The target is a type II toxin-antitoxin system RelE/ParE family toxin from Pandoraea.

Target sequence: MIPIVWTRRAANERYDAYRYLLPKTAAAPGRQSREISAQVLWLQRYPNLGRRGRVMGTREFLIRRTPYLAIYRHRADLSRNEIMRFLHGAQLWH

Starting binder sequence: MKESEFLKYIKGQLDDLIEQAENAKDEDKKEDVKDLKEFIDSVGGKSEKEQKEVFKKAAKKAKKLGKKYDSYFFFFYRILKNYLKINQ

Modelled complex:
Amino acid sequence: MIPIVWTRRAANERYDAYRYLLPKTAAAPGRQSREISAQVLWLQRYPNLGRRGRVMGTREFLIRRTPYLAIYRHRADLSRNEIMRFLHGAQLWH
Amino acid sequence: MKESEFLKYIKGQLDDLIEQAENAKDEDKKEDVKDLKEFIDSVGGKSEKEQKEVFKKAAKKAKKLGKKYDSYFFFFYRILKNYLKINQ
Repeated sequence: MIPIVWTRRAANERYDAYRYLLPKTAAAPGRQSREISAQVLWLQRYPNLGRRGRVMGTREFLIRRTPYLAIYRHRADLSRNEIMRFLHGAQLWH
Repeated sequence: MKESEFLKYIKGQLDDLIEQAENAKDEDKKEDVKDLKEFIDSVGGKSEKEQKEVFKKAAKKAKKLGKKYDSYFFFFYRILKNYLKINQ
């Protein structure tokens, strides 16, 4: 299987999501984190799970049971999946 | 966040990275993440002052891994730094 890598922007957005949940509840970061991690692992195994994105060469993966959307590129030329963005509020909801 | 909940959270994230590295057959990354996880595991049974030192060193290790591998390790760096700041 090919590696998953995160851009600096996506990593910062991941941190923003973590920070948003800290004052809400102690349990919510753990539950959402498990969903995010498990589904990113599935994306490593099945890189075409995301729908084709609006930007050419990108795909969009809704992380089920969370409000998060990952924008990624399957870089066959570099043998990696690049998570470009980690966004709150998928366009399909509000 | 309580220390036990924070440790469970961070170790779970590292376990997932170990699996990702194993899936990619990236033995260097797998070993480096395992080393970081084992280092964080060493916090058990230490004094509060010693625990802070473990987390400070873990943050430095995470920052180095972010430069070596990918930016997801900067996420770990930032959550460790934030934890230390909140618990000062």

All structures and outcomes below are computed rather than measured, and real binding may differ.

## Step 1: Q20D

The Q20D change gives a far poorer predicted binder. Gln20, in the binder's first helix, rests against target Leu41 and makes a hydrogen bond to target Gln44 involving the backbone. With aspartate, the complex cannot be modelled reliably. A shorter, charged side chain may be ill suited to lying beside a leucine. The starting design remains the incumbent.

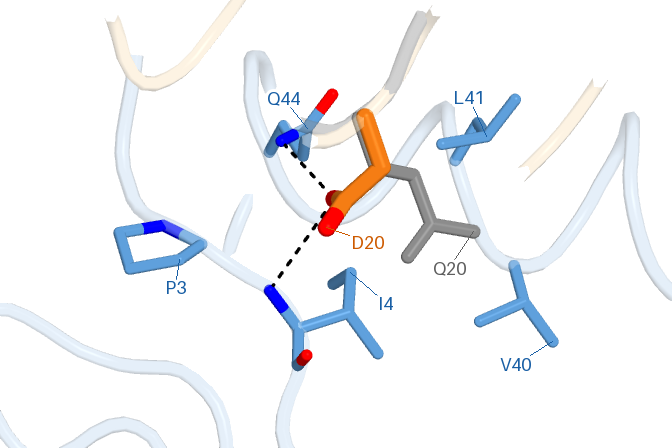
The Q20D site near target Leu41 and Gln44, with the old side chain gray, the new one orange and target residues blue. Each close-up shows one of several predicted models, with close polar atoms joined by dashes; a bond that most other predictions lack is treated as absent in the text.

## Step 2: G12S

Predicted affinity is essentially unchanged by G12S. Gly12 in the first helix has no consistent contact with the target, and serine only grazes target Arg34, apparently too lightly to matter. Glycine is retained.

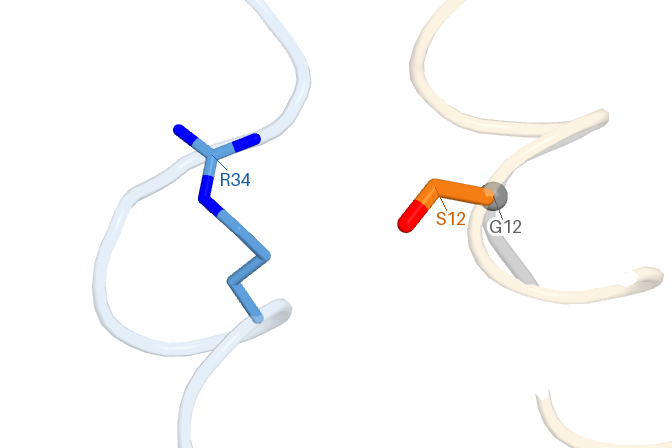
The G12S change beside target Arg34.

## Step 3: D70E

D70E is strongly disfavored by the calculation and is dropped. Asp70 lies in the loop before the binder's fourth helix, against Val5 on a target strand. Glutamate keeps the charge and adds just one methylene group, yet no dependable binding arrangement emerges. Charge alone therefore seems insufficient here.

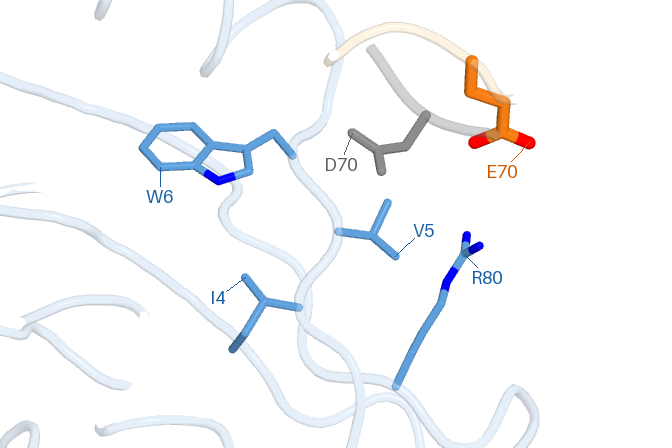
The D70E site with target Ile4, Val5, Trp6 and Arg80.

## Step 4: S71Y

With S71Y, the design is expected to bind about as well as the incumbent. Ser71, in the fourth helix, touches target Thr7 and Arg8 and hydrogen-bonds to the backbones of Trp6 and Arg8. Tyrosine still meets Thr7 and Arg8 but gives up both bonds, while binder Asn23 and Phe74 lose packing against target Gln44 and Arg8, respectively. The larger ring may offset these losses. Serine stays.

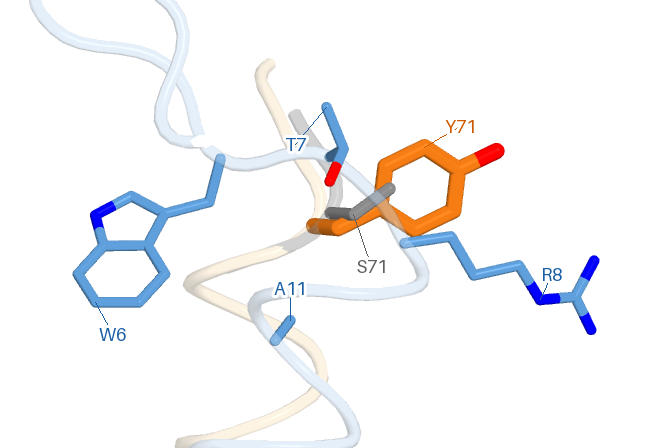
The S71Y change among target Trp6, Thr7, Arg8 and Ala11.

## Step 5: Q13L

The design carrying Q13L is a better predicted binder and becomes the incumbent. Gln13 in the first helix hydrogen-bonds to target Ser33 and Ser37, whereas leucine only brushes them. Binder Phe75 also loses contact with target Tyr18. These contacts do not explain the gain, although leucine favors helices and may be easier to bury than a polar amide.

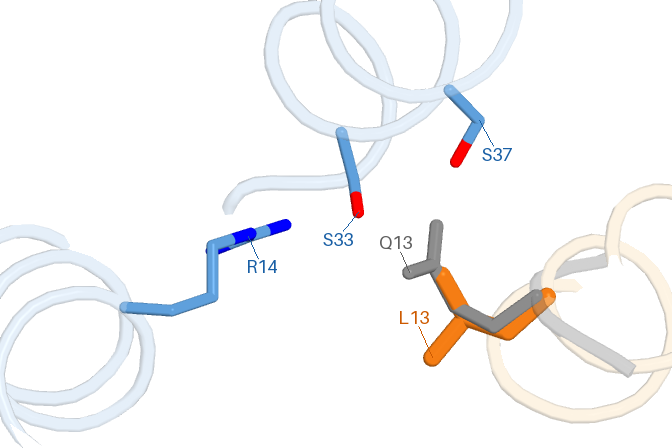
The Q13L site facing target Arg14, Ser33 and Ser37.

## Step 6: F75Y

The modelled interface deteriorates with F75Y, so the change is discarded. Phe75 in the fourth helix lies against target Arg14 and Tyr15. Tyrosine keeps both contacts, and binder Met1 gains one with target Leu22, so lost contacts are not the explanation. The added hydroxyl may be costly to bury without a hydrogen-bonding partner.

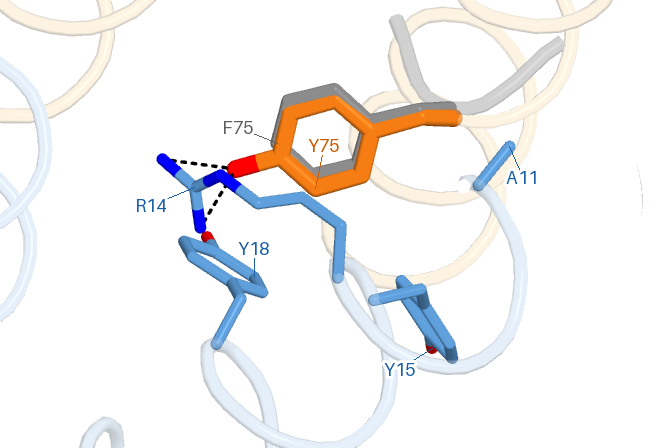
The F75Y change with target Ala11, Arg14, Tyr15 and Tyr18.

## Step 7: A24V

Predicted affinity is higher with A24V, which joins Q13L in the incumbent. Ala24 in the first helix touches only target Pro3, while valine reaches Met1, Ile2 and Pro3 at the target's N-terminus. Binder Gln20 gains packing against target Gln44, and binder Asn23 loses its backbone hydrogen bond with target Met1. Fuller coverage of this nonpolar patch plausibly outweighs the lost bond.

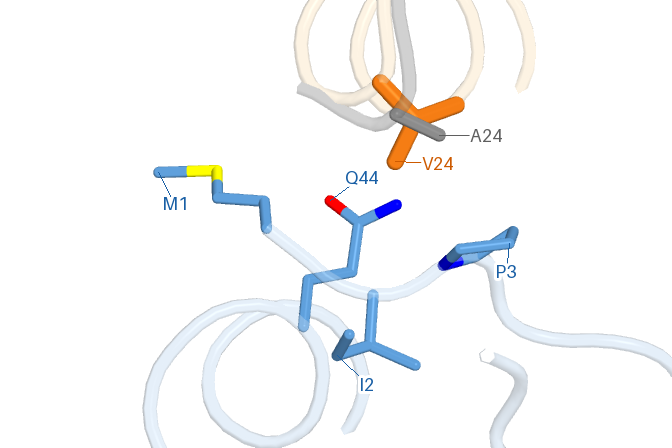
The A24V site beside target Met1, Ile2, Pro3 and Gln44.

## Step 8: D28E

The calculation is indifferent to D28E. Neither aspartate nor glutamate at this position in the binder's second helix makes lasting contact with the target, and the charge is conserved. The incumbent keeps Asp28.

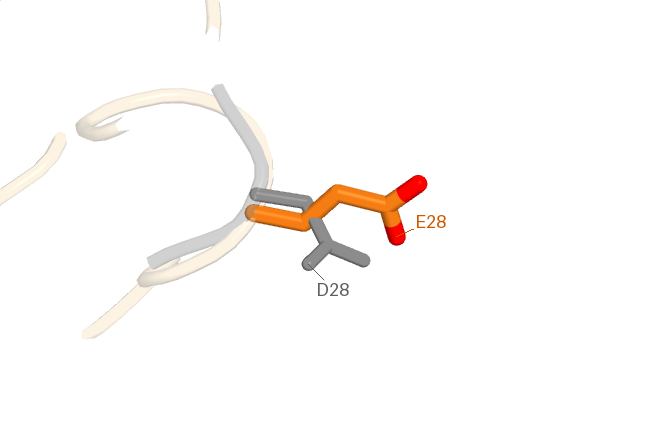
The D28E change, with no target residue near enough to be drawn.

## Step 9: F75L

The F75L variant is expected to be a weaker binder and is set aside. Leucine touches target Arg14 and Tyr15, as phenylalanine does, but is smaller and lacks a flat aromatic face. Together with the tyrosine result, this suggests that the site prefers the shape of a ring without an added polar group.

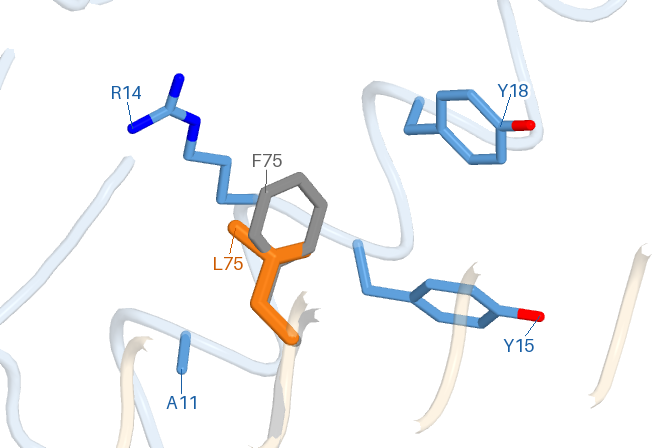
The F75L site among target Ala11, Arg14, Tyr15 and Tyr18.

## Step 10: D70L

D70L makes the design a much poorer predicted binder, and it is not kept. In the current incumbent, Asp70 both touches target Val5 and hydrogen-bonds to the backbone of target Trp6. Leucine is similar in length, but its side chain cannot form hydrogen bonds, and the binder's placement becomes uncertain. Since glutamate also fares badly, the site probably needs both the short reach and the polar end of aspartate.

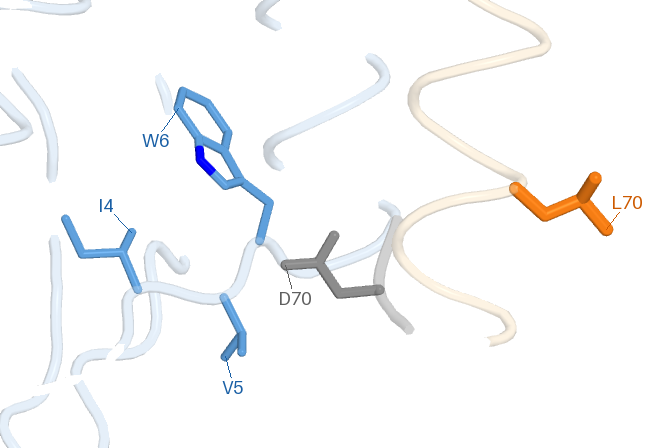
The D70L variant laid onto the earlier design's pose, near target Ile4, Val5 and Trp6.

## Step 11: E5T

E5T leaves the modelled interface about as favorable as before. Glu5 in the first helix only skims Ala26 in a target loop, and threonine does the same. Binder Met1 loses its contact with target Pro29 at no evident cost. The change is not adopted.

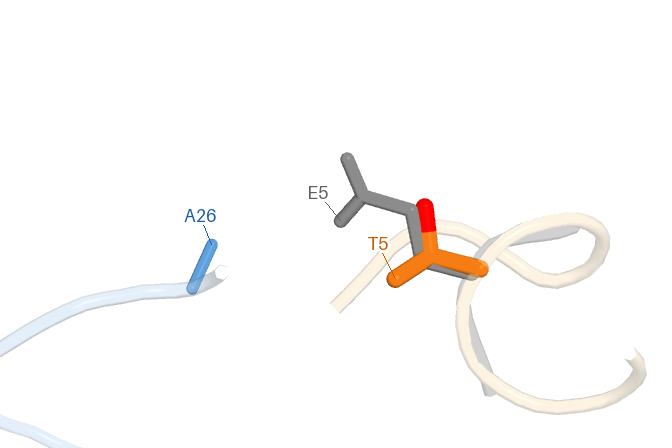
The E5T change next to target Ala26.

## Step 12: N82L

No appreciable shift in predicted affinity follows N82L. Asn82 in the fourth helix touches target Tyr15, and leucine extends that contact to Tyr18 and Arg19. A broader footprint is evidently not enough here, perhaps because the added contacts lie at the rim of the interface. Asparagine remains.

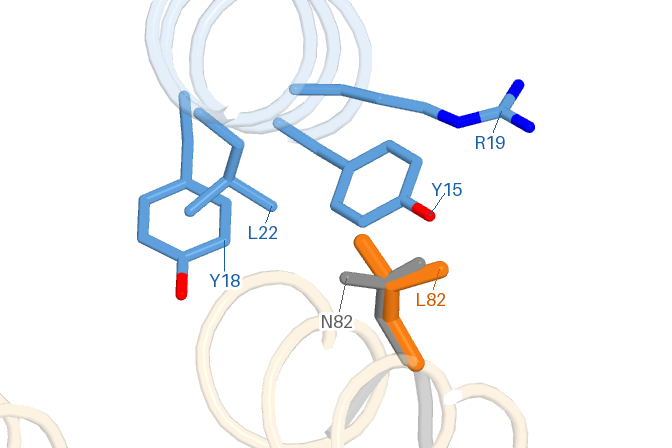
The N82L site with target Tyr15, Tyr18, Arg19 and Leu22.

## Step 13: V24F

V24F is disfavored by the calculation, and valine stays in the incumbent. Phenylalanine keeps the contacts with target Met1, Ile2 and Pro3 and also reaches Gln44. However, binder Gln20 loses both its hydrogen bond and its packing with target Gln44, and binder Asp16 loses packing against target Ser37. The ring appears to crowd the first helix out of its fit, making valine the best suited of the three sizes tried.

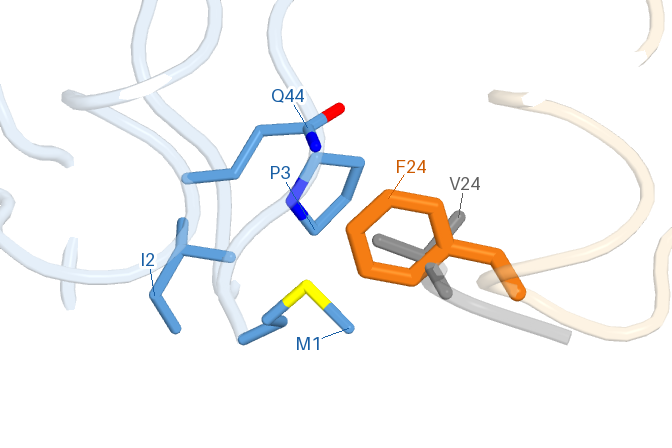
The V24F change beside target Met1, Ile2, Pro3 and Gln44.

## Step 14: F6A

Predicted affinity is far lower with F6A, which is rejected. Phe6 in the first helix has only a glancing contact with target Tyr18, and alanine has no consistent contact at all. The losses spread further: binder Met1 leaves target Pro29, binder Asn82 leaves target Tyr15, and binder Asp70 loses its hydrogen bond to the target's Trp6 backbone. Phe6 may therefore support the binder's own fold, holding distant interface residues in position.

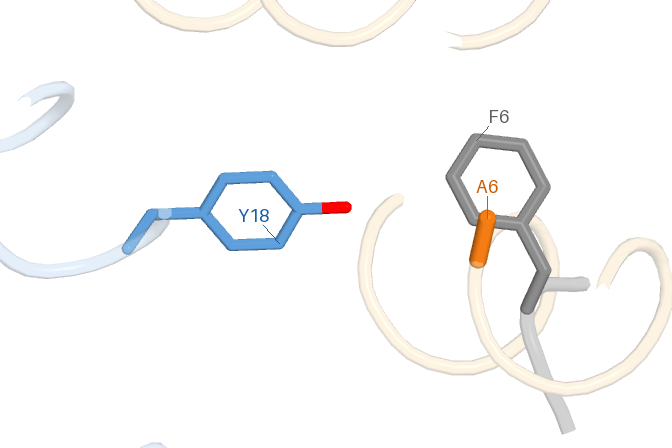
The F6A site near target Tyr18.

## Step 15: I79E

With I79E, the design is expected to be a much weaker binder. Ile79 in the fourth helix nestles against target Tyr15 and Tyr18, and with glutamate there is no trustworthy model of the complex. Burying a carboxylate against these rings probably carries a large penalty while also removing hydrophobic contact. Isoleucine is retained.

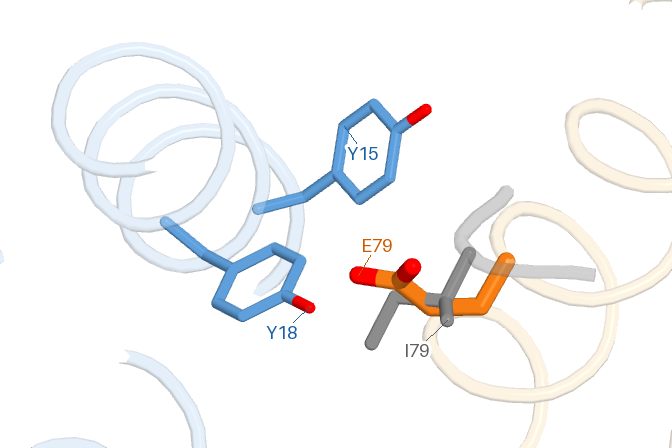
The I79E change facing target Tyr15 and Tyr18.

## Step 16: E19D

The E19D variant is neither a better nor a poorer predicted binder. Glu19 in the first helix leans on target Leu41, while the shorter aspartate no longer reaches the target consistently. That contact seems to contribute little, and the incumbent is unchanged.

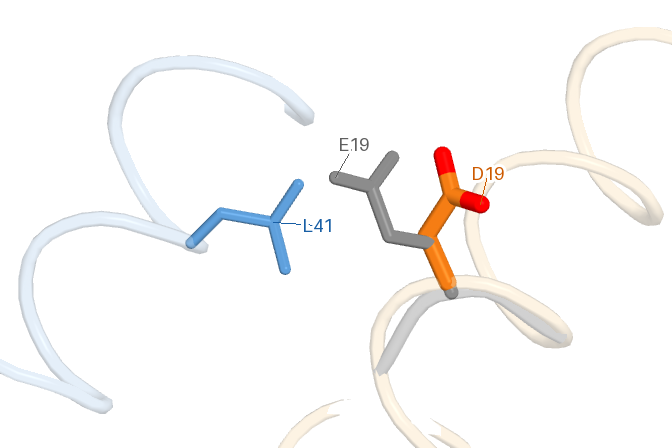
The E19D site beside target Leu41.

## The resulting design

The best design carries Q13L and A24V. It is a far better predicted binder than the starting design, and its interface is modelled with confidence.

Final binder sequence: MKESEFLKYIKGLLDDLIEQAENVKDEDKKEDVKDLKEFIDSVGGKSEKEQKEVFKKAAKKAKKLGKKYDSYFFFFYRILKNYLKINQ

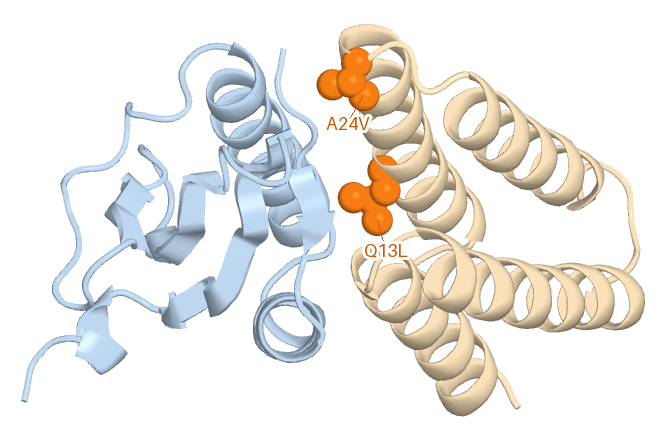
The whole final complex, with the target pale blue, the binder pale orange and the side chains changed by Q13L and A24V as orange spheres.

## What the predictions favor

The modelled interface rests on the binder's first and fourth helices and the loop preceding the fourth. In the first helix, the predictions favor leucine over glutamine at position 13, opposite target Ser33 and Ser37, and glutamine over aspartate at 20, against target Leu41 and Gln44. Position 24 does best with a medium-sized nonpolar side chain, valine, covering the target's N-terminus. Binder Tyr9 against target Tyr18, Pro29, Gly30 and Ser33, and binder Asp16 bonded to target Ser37, also line the interface but are untested.

In the loop, the calculation favors aspartate at 70, beside target Val5 and the Trp6 backbone. In the fourth helix, it favors phenylalanine at 75 against target Arg14 and Tyr15, and nonpolar isoleucine at 79 against target Tyr15 and Tyr18. Binder Phe6 is worth keeping despite its marginal direct contact.

The changes to avoid are a negative charge at binder position 20 or 79, a longer or nonpolar residue at 70, tyrosine or leucine at 75, a bulky ring at 24 and truncation at 6. Positions 5, 12, 19, 28, 71 and 82 tolerate the changes tried, with no predicted gain.